Mutating a minibinder against an actinomycete PH domain-containing protein

A tryptophan near the end of the target chain lies where two helices of the starting binder meet the target. That target is a PH domain-containing protein from Actinomycetes, possibly a single domain of it, and the binder has 81 residues in three helices.

Target: MADIPEEAIDNWISAVANLHDYATRDPADARAADEAVAMLWSGYGYQDAPMQVLRMFCQAIEAGYATALRDVREGRYDAEIQTWRPDLGTF

Starting binder: ELDELYNELVELLKNDDDDDDEDEEFRRLFRAAFENLFEFFIEILDDDDDDDEAFAEFFRKLKRIFVIPIIIIIKRERRRR

Computed backbone of the complex, before any changes:
Amino acid sequence: MADIPEEAIDNWISAVANLHDYATRDPADARAADEAVAMLWSGYGYQDAPMQVLRMFCQAIEAGYATALRDVREGRYDAEIQTWRPDLGTF
Amino acid sequence: ELDELYNELVELLKNDDDDDDEDEEFRRLFRAAFENLFEFFIEILDDDDDDDEAFAEFFRKLKRIFVIPIIIIIKRERRRR
Repeated sequence: MADIPEEAIDNWISAVANLHDYATRDPADARAADEAVAMLWSGYGYQDAPMQVLRMFCQAIEAGYATALRDVREGRYDAEIQTWRPDLGTF
Repeated sequence: ELDELYNELVELLKNDDDDDDEDEEFRRLFRAAFENLFEFFIEILDDDDDDDEAFAEFFRKLKRIFVIPIIIIIKRERRRR
């Protein structure tokens, strides 16, 4: 695996932290995201990379889950859901 | 490869009937999908180009993967009613 430049890591840390802060402003979404990351991390761990990279990936996972939940609530996946599971209807 | 894993997850979602065997298959596919996402994440970090579109693509893929378990949770809540 190629070495990861320190500058790229710092840029990524900033971007993930900002997205994470926005995505987890609702305390319920933050708790759900934390539980999802804990389940993935406890089962699979990515110990072959620097710890800072693993932490950034976990934060990105939390932000992704919280954002996805919000997108579903806001109807942004309604077309896909209608195709996949028409029995669920609208949310 | 990631697209193929996503399609397998969607097929499981279409046929999900709360069987415990299906839960293990979802977990296996999610693990494989996140391993591929991690490799993509590392490739972005290793690339000196710092392309904002690459980061946006990563988050788009990540969100798609997470929508599937959210829909499963909603389906299970509606079955209770």

All structures and binding outcomes here are computed, and none has been measured. Each trial mutates the binder and compares it with the reference, the best design so far.

Trial 1 makes L37Y in helix 2 and F59Y in helix 3. L37 grazes target F57, while F59 rests on target W12, L19 and A60. The variant shows a predicted loss of affinity. It cannot be placed reliably on the target, perhaps because one or both new hydroxyls fall in greasy surroundings.

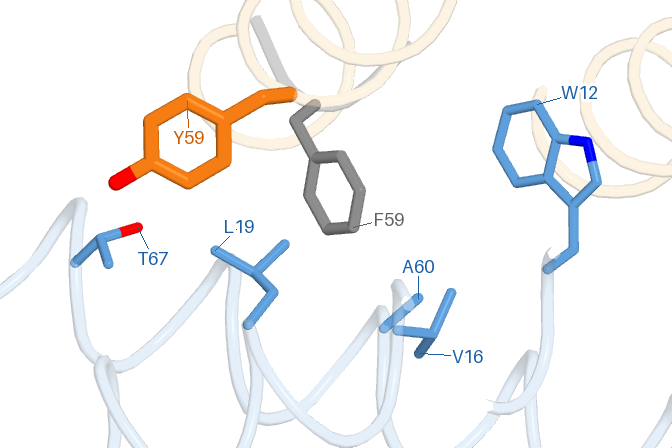
F59Y near target W12, L19 and A60, with the old side chain gray, the new one orange and target residues blue. Each close-up shows one of several predicted models, with close polar atoms joined by dashes; only those that persist from model to model count as bonds in the text.

Trial 2 pairs F34Y with I71F. F34 contacts target L40 and I61, and I71 contacts target I81 and W84, the tryptophan introduced above. The model suggests that affinity stays about where it was. Y34 adds target Y44 and F57, while F71 trades W84 for V72 and L88. The extra contacts bring no evident benefit, and the reference stands.

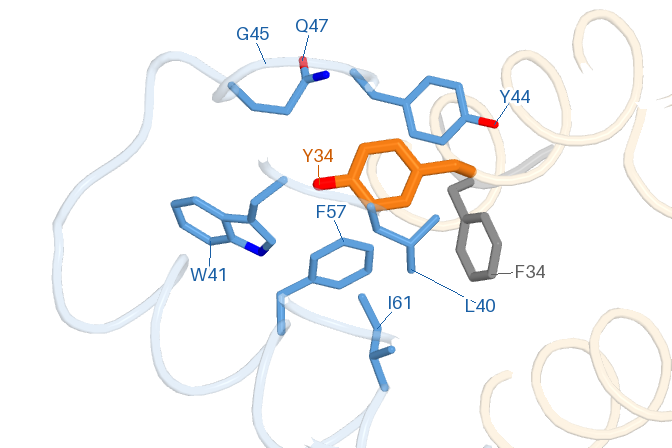
F34Y beside target L40, Y44, F57 and I61.

Trial 3 makes L37F and D46A in helix 2, where the old residues only skim target F57 and A2, respectively. Binding is predicted to be stronger, and this becomes the reference. F37 now lies against F57, and A46 sits loosely by target A2, D3 and P5. Better ring packing may help, as may removing a negative charge near D3, but the two effects are not separated.

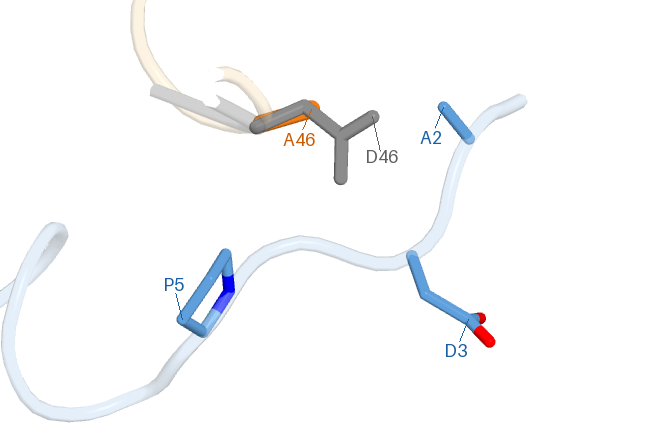
D46A beside target A2, D3 and P5.

Trial 4 combines F38L and F55D. F38 meets target A49, L54 and F57, and F55 covers target W12, A15, V16 and L19. Predicted affinity falls, and no dependable binding mode emerges. Leucine may underfill the first site, and aspartate would pay heavily to shed its water at the second.

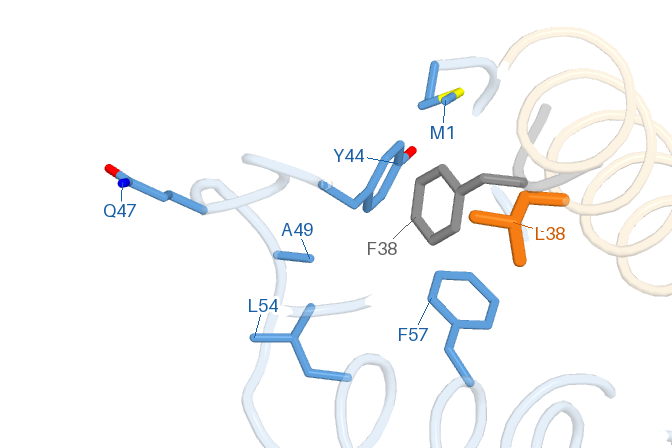
F38L near target A49, L54 and F57.

Trial 5 introduces F34M and K75F. F34 touches target L40, while K75 lies along target L88 and R85, close to the arginine's like charge. The model suggests roughly unchanged affinity. M34 only brushes target F57 and I61, and F75 keeps the lysine's partners without the repulsion. A gain and a loss may cancel, or both may be small.

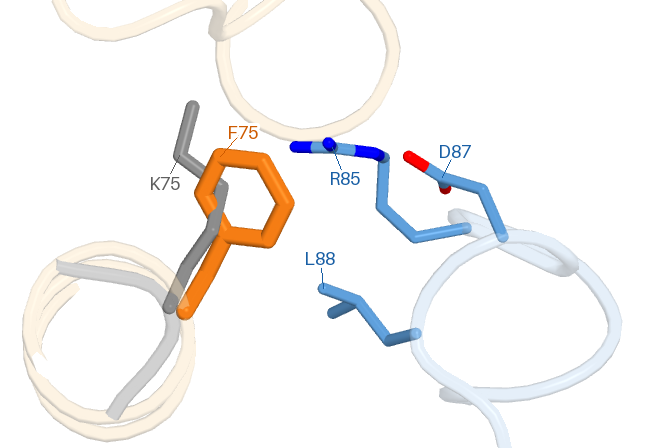
K75F beside target R85, D87 and L88.

Trial 6 makes F41Q and F66L. F41 sits against target W12, M56 and F57, and F66 spans target L40, I61, G64 and Y65. Binding is expected to be weaker, and the modelled complex is unreliable. A polar amide among nonpolar side chains is a plausible cause, though this pair alone cannot establish that.

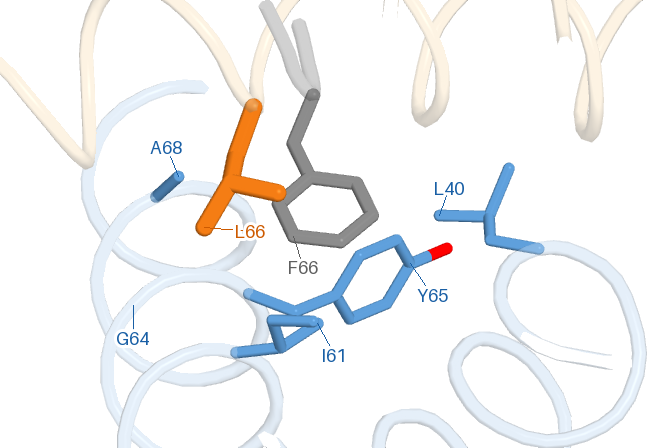
F66L near target L40, I61, G64 and Y65.

Trial 7 changes neighbors in helix 3 with L62Q and K63M. L62 lies over target A60 and G64, while K63 contacts target T67 and forms a salt bridge with D71. The predicted loss of affinity is large, with no trustworthy placement. Alanine and glycine present a shallow surface suited to a nonpolar cover, and methionine cannot pair with a charge, so either mutation could be costly.

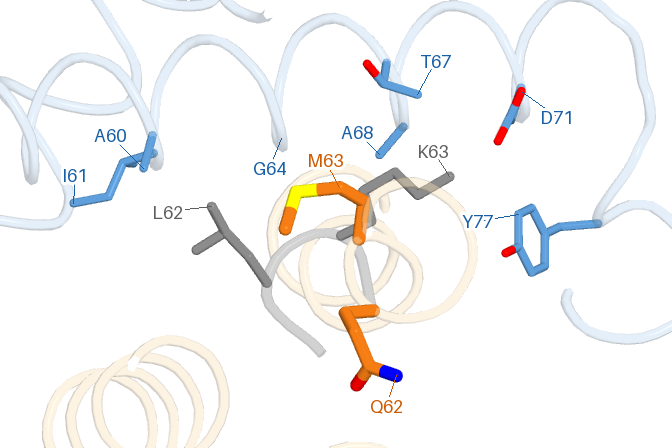
L62Q and K63M near target A60, G64, T67 and D71.

Trial 8 tests D50Q, in a loop, with I74M. D50 lightly touches target N11 and W12, and I74 contacts target F91. The model leaves affinity about level. Q50 leans on W12 and hydrogen bonds to it, and M74 keeps F91. Binder F41 and F58 both lose W12, which may offset the new bond.

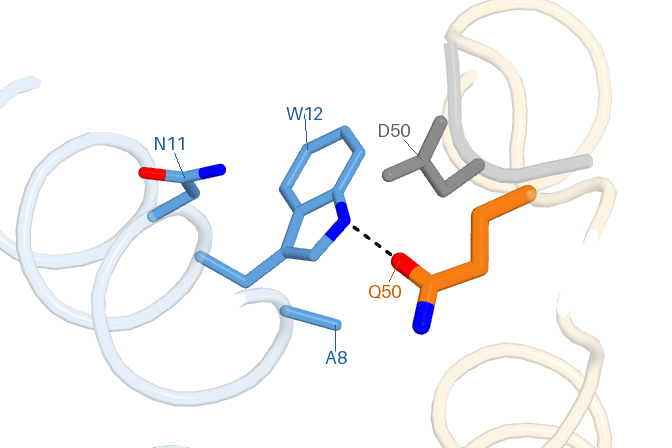
D50Q beside target A8, N11 and W12.

Trial 9 makes L13I and K14N in helix 1. Both old side chains rest on target W84, and L13 also meets target R85, with a backbone hydrogen bond. Binding is predicted to weaken. I13 retains only its packing on R85, N14 hardly reaches either residue, and binder R78 loses its bond to the target L88 backbone. Uncovering the tryptophan probably contributes.

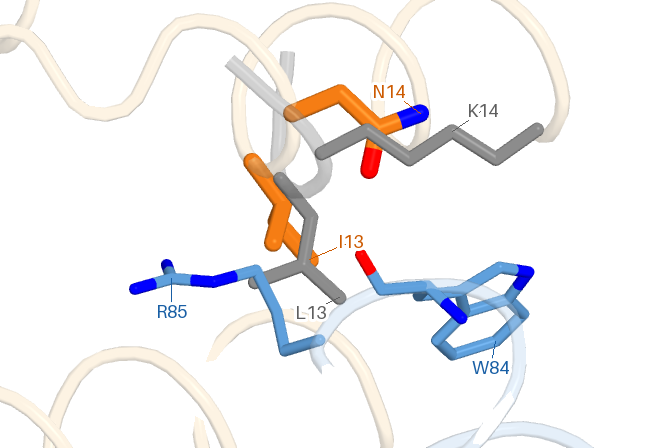
L13I and K14N beside target W84 and R85.

Trial 10 pairs I42V with F66L. I42 touches target I4, and F66 again covers target L40, I61, G64 and Y65. Predicted affinity is about the same. V42 has no lasting contact, and L66 keeps only G64 and Y65. The lost contacts appear dispensable, which points to F41Q as the likelier problem in trial 6.

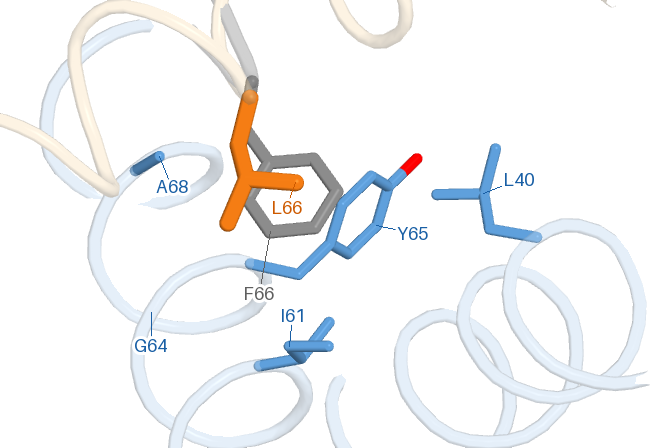
F66L against target G64 and Y65, with L40, I61 and A68 nearby.

Trial 11 makes I70D and I74Y. I70 nestles among target Y65, A68, L69 and V72, and I74 meets target F91. The model suggests far lower affinity and finds no convincing complex. Burying a carboxylate in that nonpolar patch is the likeliest cause, although the bulkier tyrosine may share the blame.

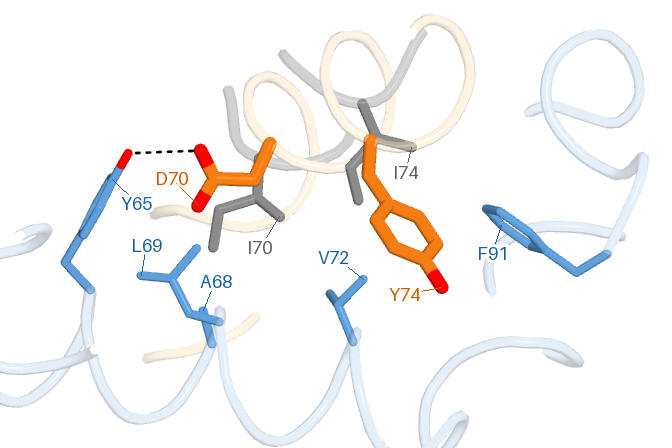
I70D and I74Y near target Y65, A68, L69, V72 and F91.

Trial 12 combines D17E with F34M. D17, in a loop, has no regular target partner, and F34 touches target L40. Binding is expected to be much the same. E17 also stays clear of the target, while M34 skims target L40 and F57. With trial 5, this suggests that position 34 can do without a ring.

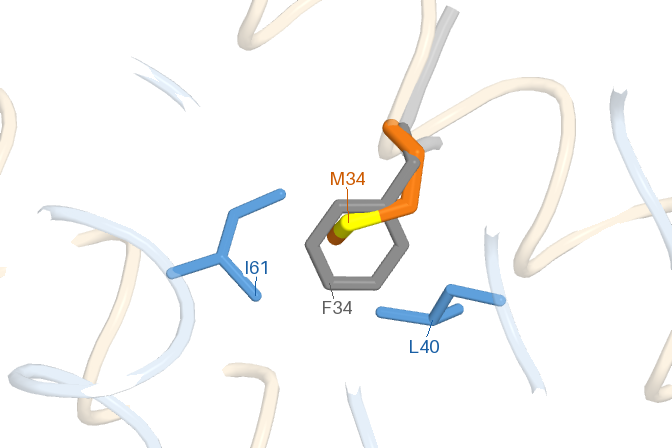
F34M near target L40 and I61.

Trial 13 introduces L13F and F59T. L13 contacts target W84 and R85, and F59 contacts target L19 and A60. The variant comes out near parity in predicted affinity. F13 keeps both partners and the backbone bond and adds target L88, while T59 scarcely reaches L19. Either the larger residue compensates for the smaller, or the ring at 59 is not essential.

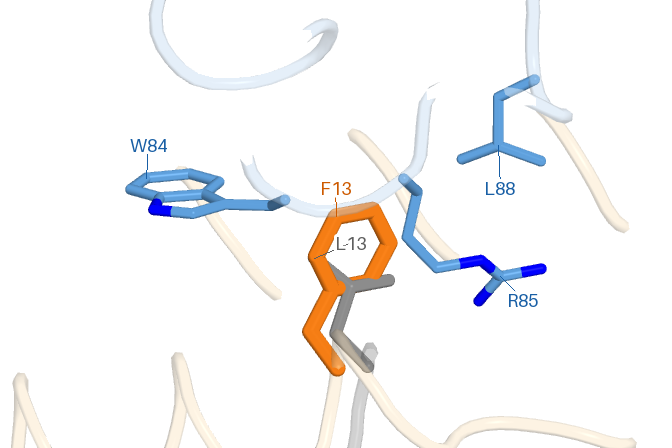
L13F beside target W84, R85 and L88.

Trial 14 makes F59L and V67I. F59 rests on target L19 and A60, and V67 on target V72 and Y77. The model suggests lower affinity. L59 keeps only L19, I67 exchanges V72 for target A68, and binder R78 loses its hydrogen bonds to the target backbone. Since the smaller threonine was tolerated at 59 alongside L13F, lost bulk is an uncertain explanation, and a shift caused by I67 is also possible.

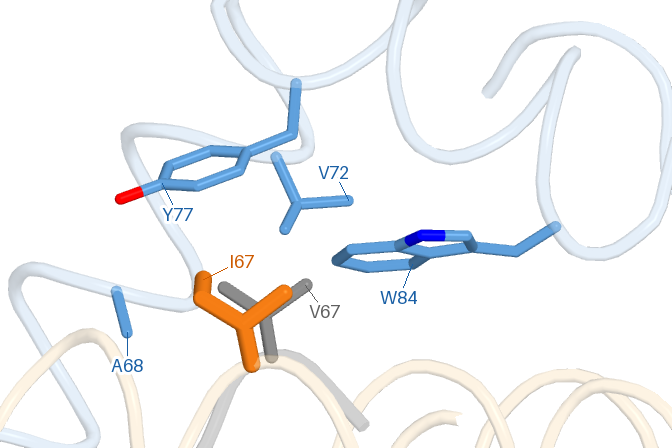
V67I near target A68, V72, Y77 and W84.

Trial 15 pairs R27D in helix 2 with P69Y in helix 3. Neither old residue makes sustained contact with the target. Binding is predicted to be much stronger, and both mutations join the reference. D27 remains away from the interface, Y69 packs against target Y65, and binder F34 gains target W41, Y44 and F57. Replacing proline probably steadies the helix by restoring a backbone hydrogen bond donor, while adding an aromatic contact. The charge reversal may also contribute.

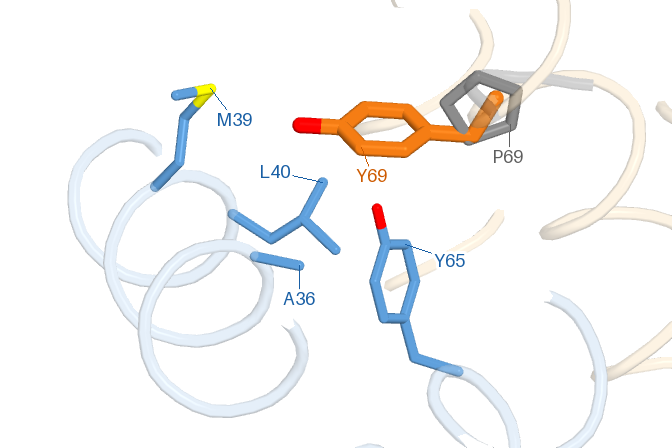
P69Y near target A36, M39, L40 and Y65.

Trial 16 makes F34I and F66L. F34 now reaches target L40, W41, Y44, F57 and I61, and F66 covers target L40, I61, G64 and Y65. Predicted affinity rises, and the variant becomes the reference. I34 keeps L40, W41 and F57, while L66 keeps G64 and Y65. Lost contacts do not explain a gain. F66L brought none in trial 10, so I34 may be responsible, or smaller side chains may fit better once Y69 is present.

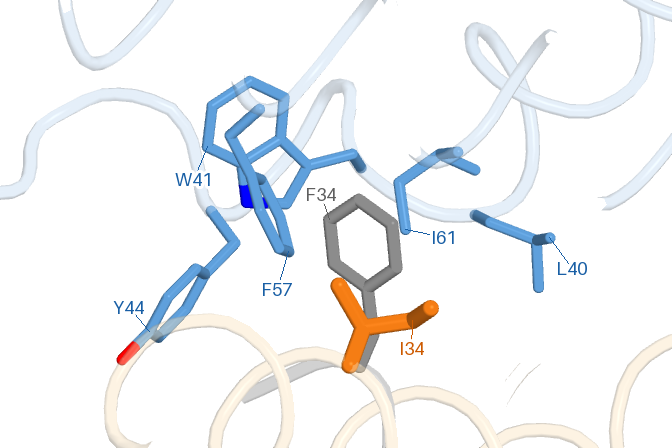
F34I among target L40, W41, Y44, F57 and I61.

This last reference is the best design overall, carrying R27D, F34I, L37F, D46A, F66L and P69Y. Its modelled interface is confident, and its predicted binding is far stronger than that of the starting design.

Final binder: ELDELYNELVELLKNDDDDDDEDEEFDRLFRAAIENFFEFFIEILADDDDDDEAFAEFFRKLKRILVIYIIIIIKRERRRR

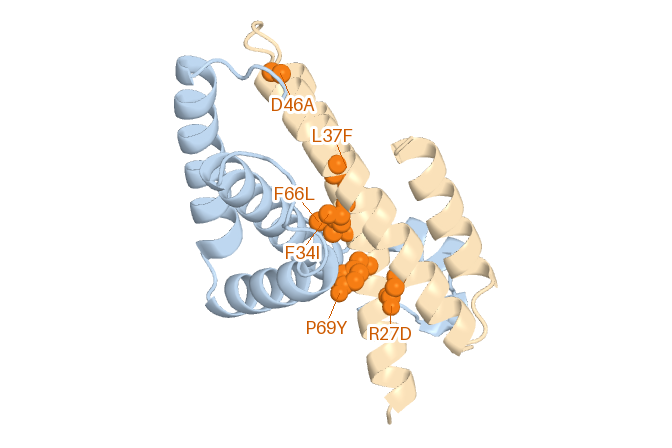
The final complex, with the target pale blue, the binder pale orange and the side chains that differ from the start as orange spheres.

The predictions favor a broad nonpolar face against this target. Binder F37, F38 and F41 gather around target F57, F55 covers target W12, L62 meets target I61, and I70 fills the patch at target Y65, A68 and L69. Aliphatic side chains serve at binder positions 34 and 66 when accompanied by tyrosine, in place of proline, at 69. At the edge, the models favor keeping leucine or phenylalanine at 13 and lysine at 14 over target W84, along with binder K63 paired with target D71 and binder R78 bonded to the target backbone.

The main thing to avoid is a charged or polar side chain in the nonpolar face. Variants with aspartate at 55 or 70, glutamine at 41 or 62, or tyrosine at both 37 and 59 all lose predicted affinity. Because every trial changes two residues, these preferences are inferences, and a mutation that adds contacts does not necessarily improve predicted binding.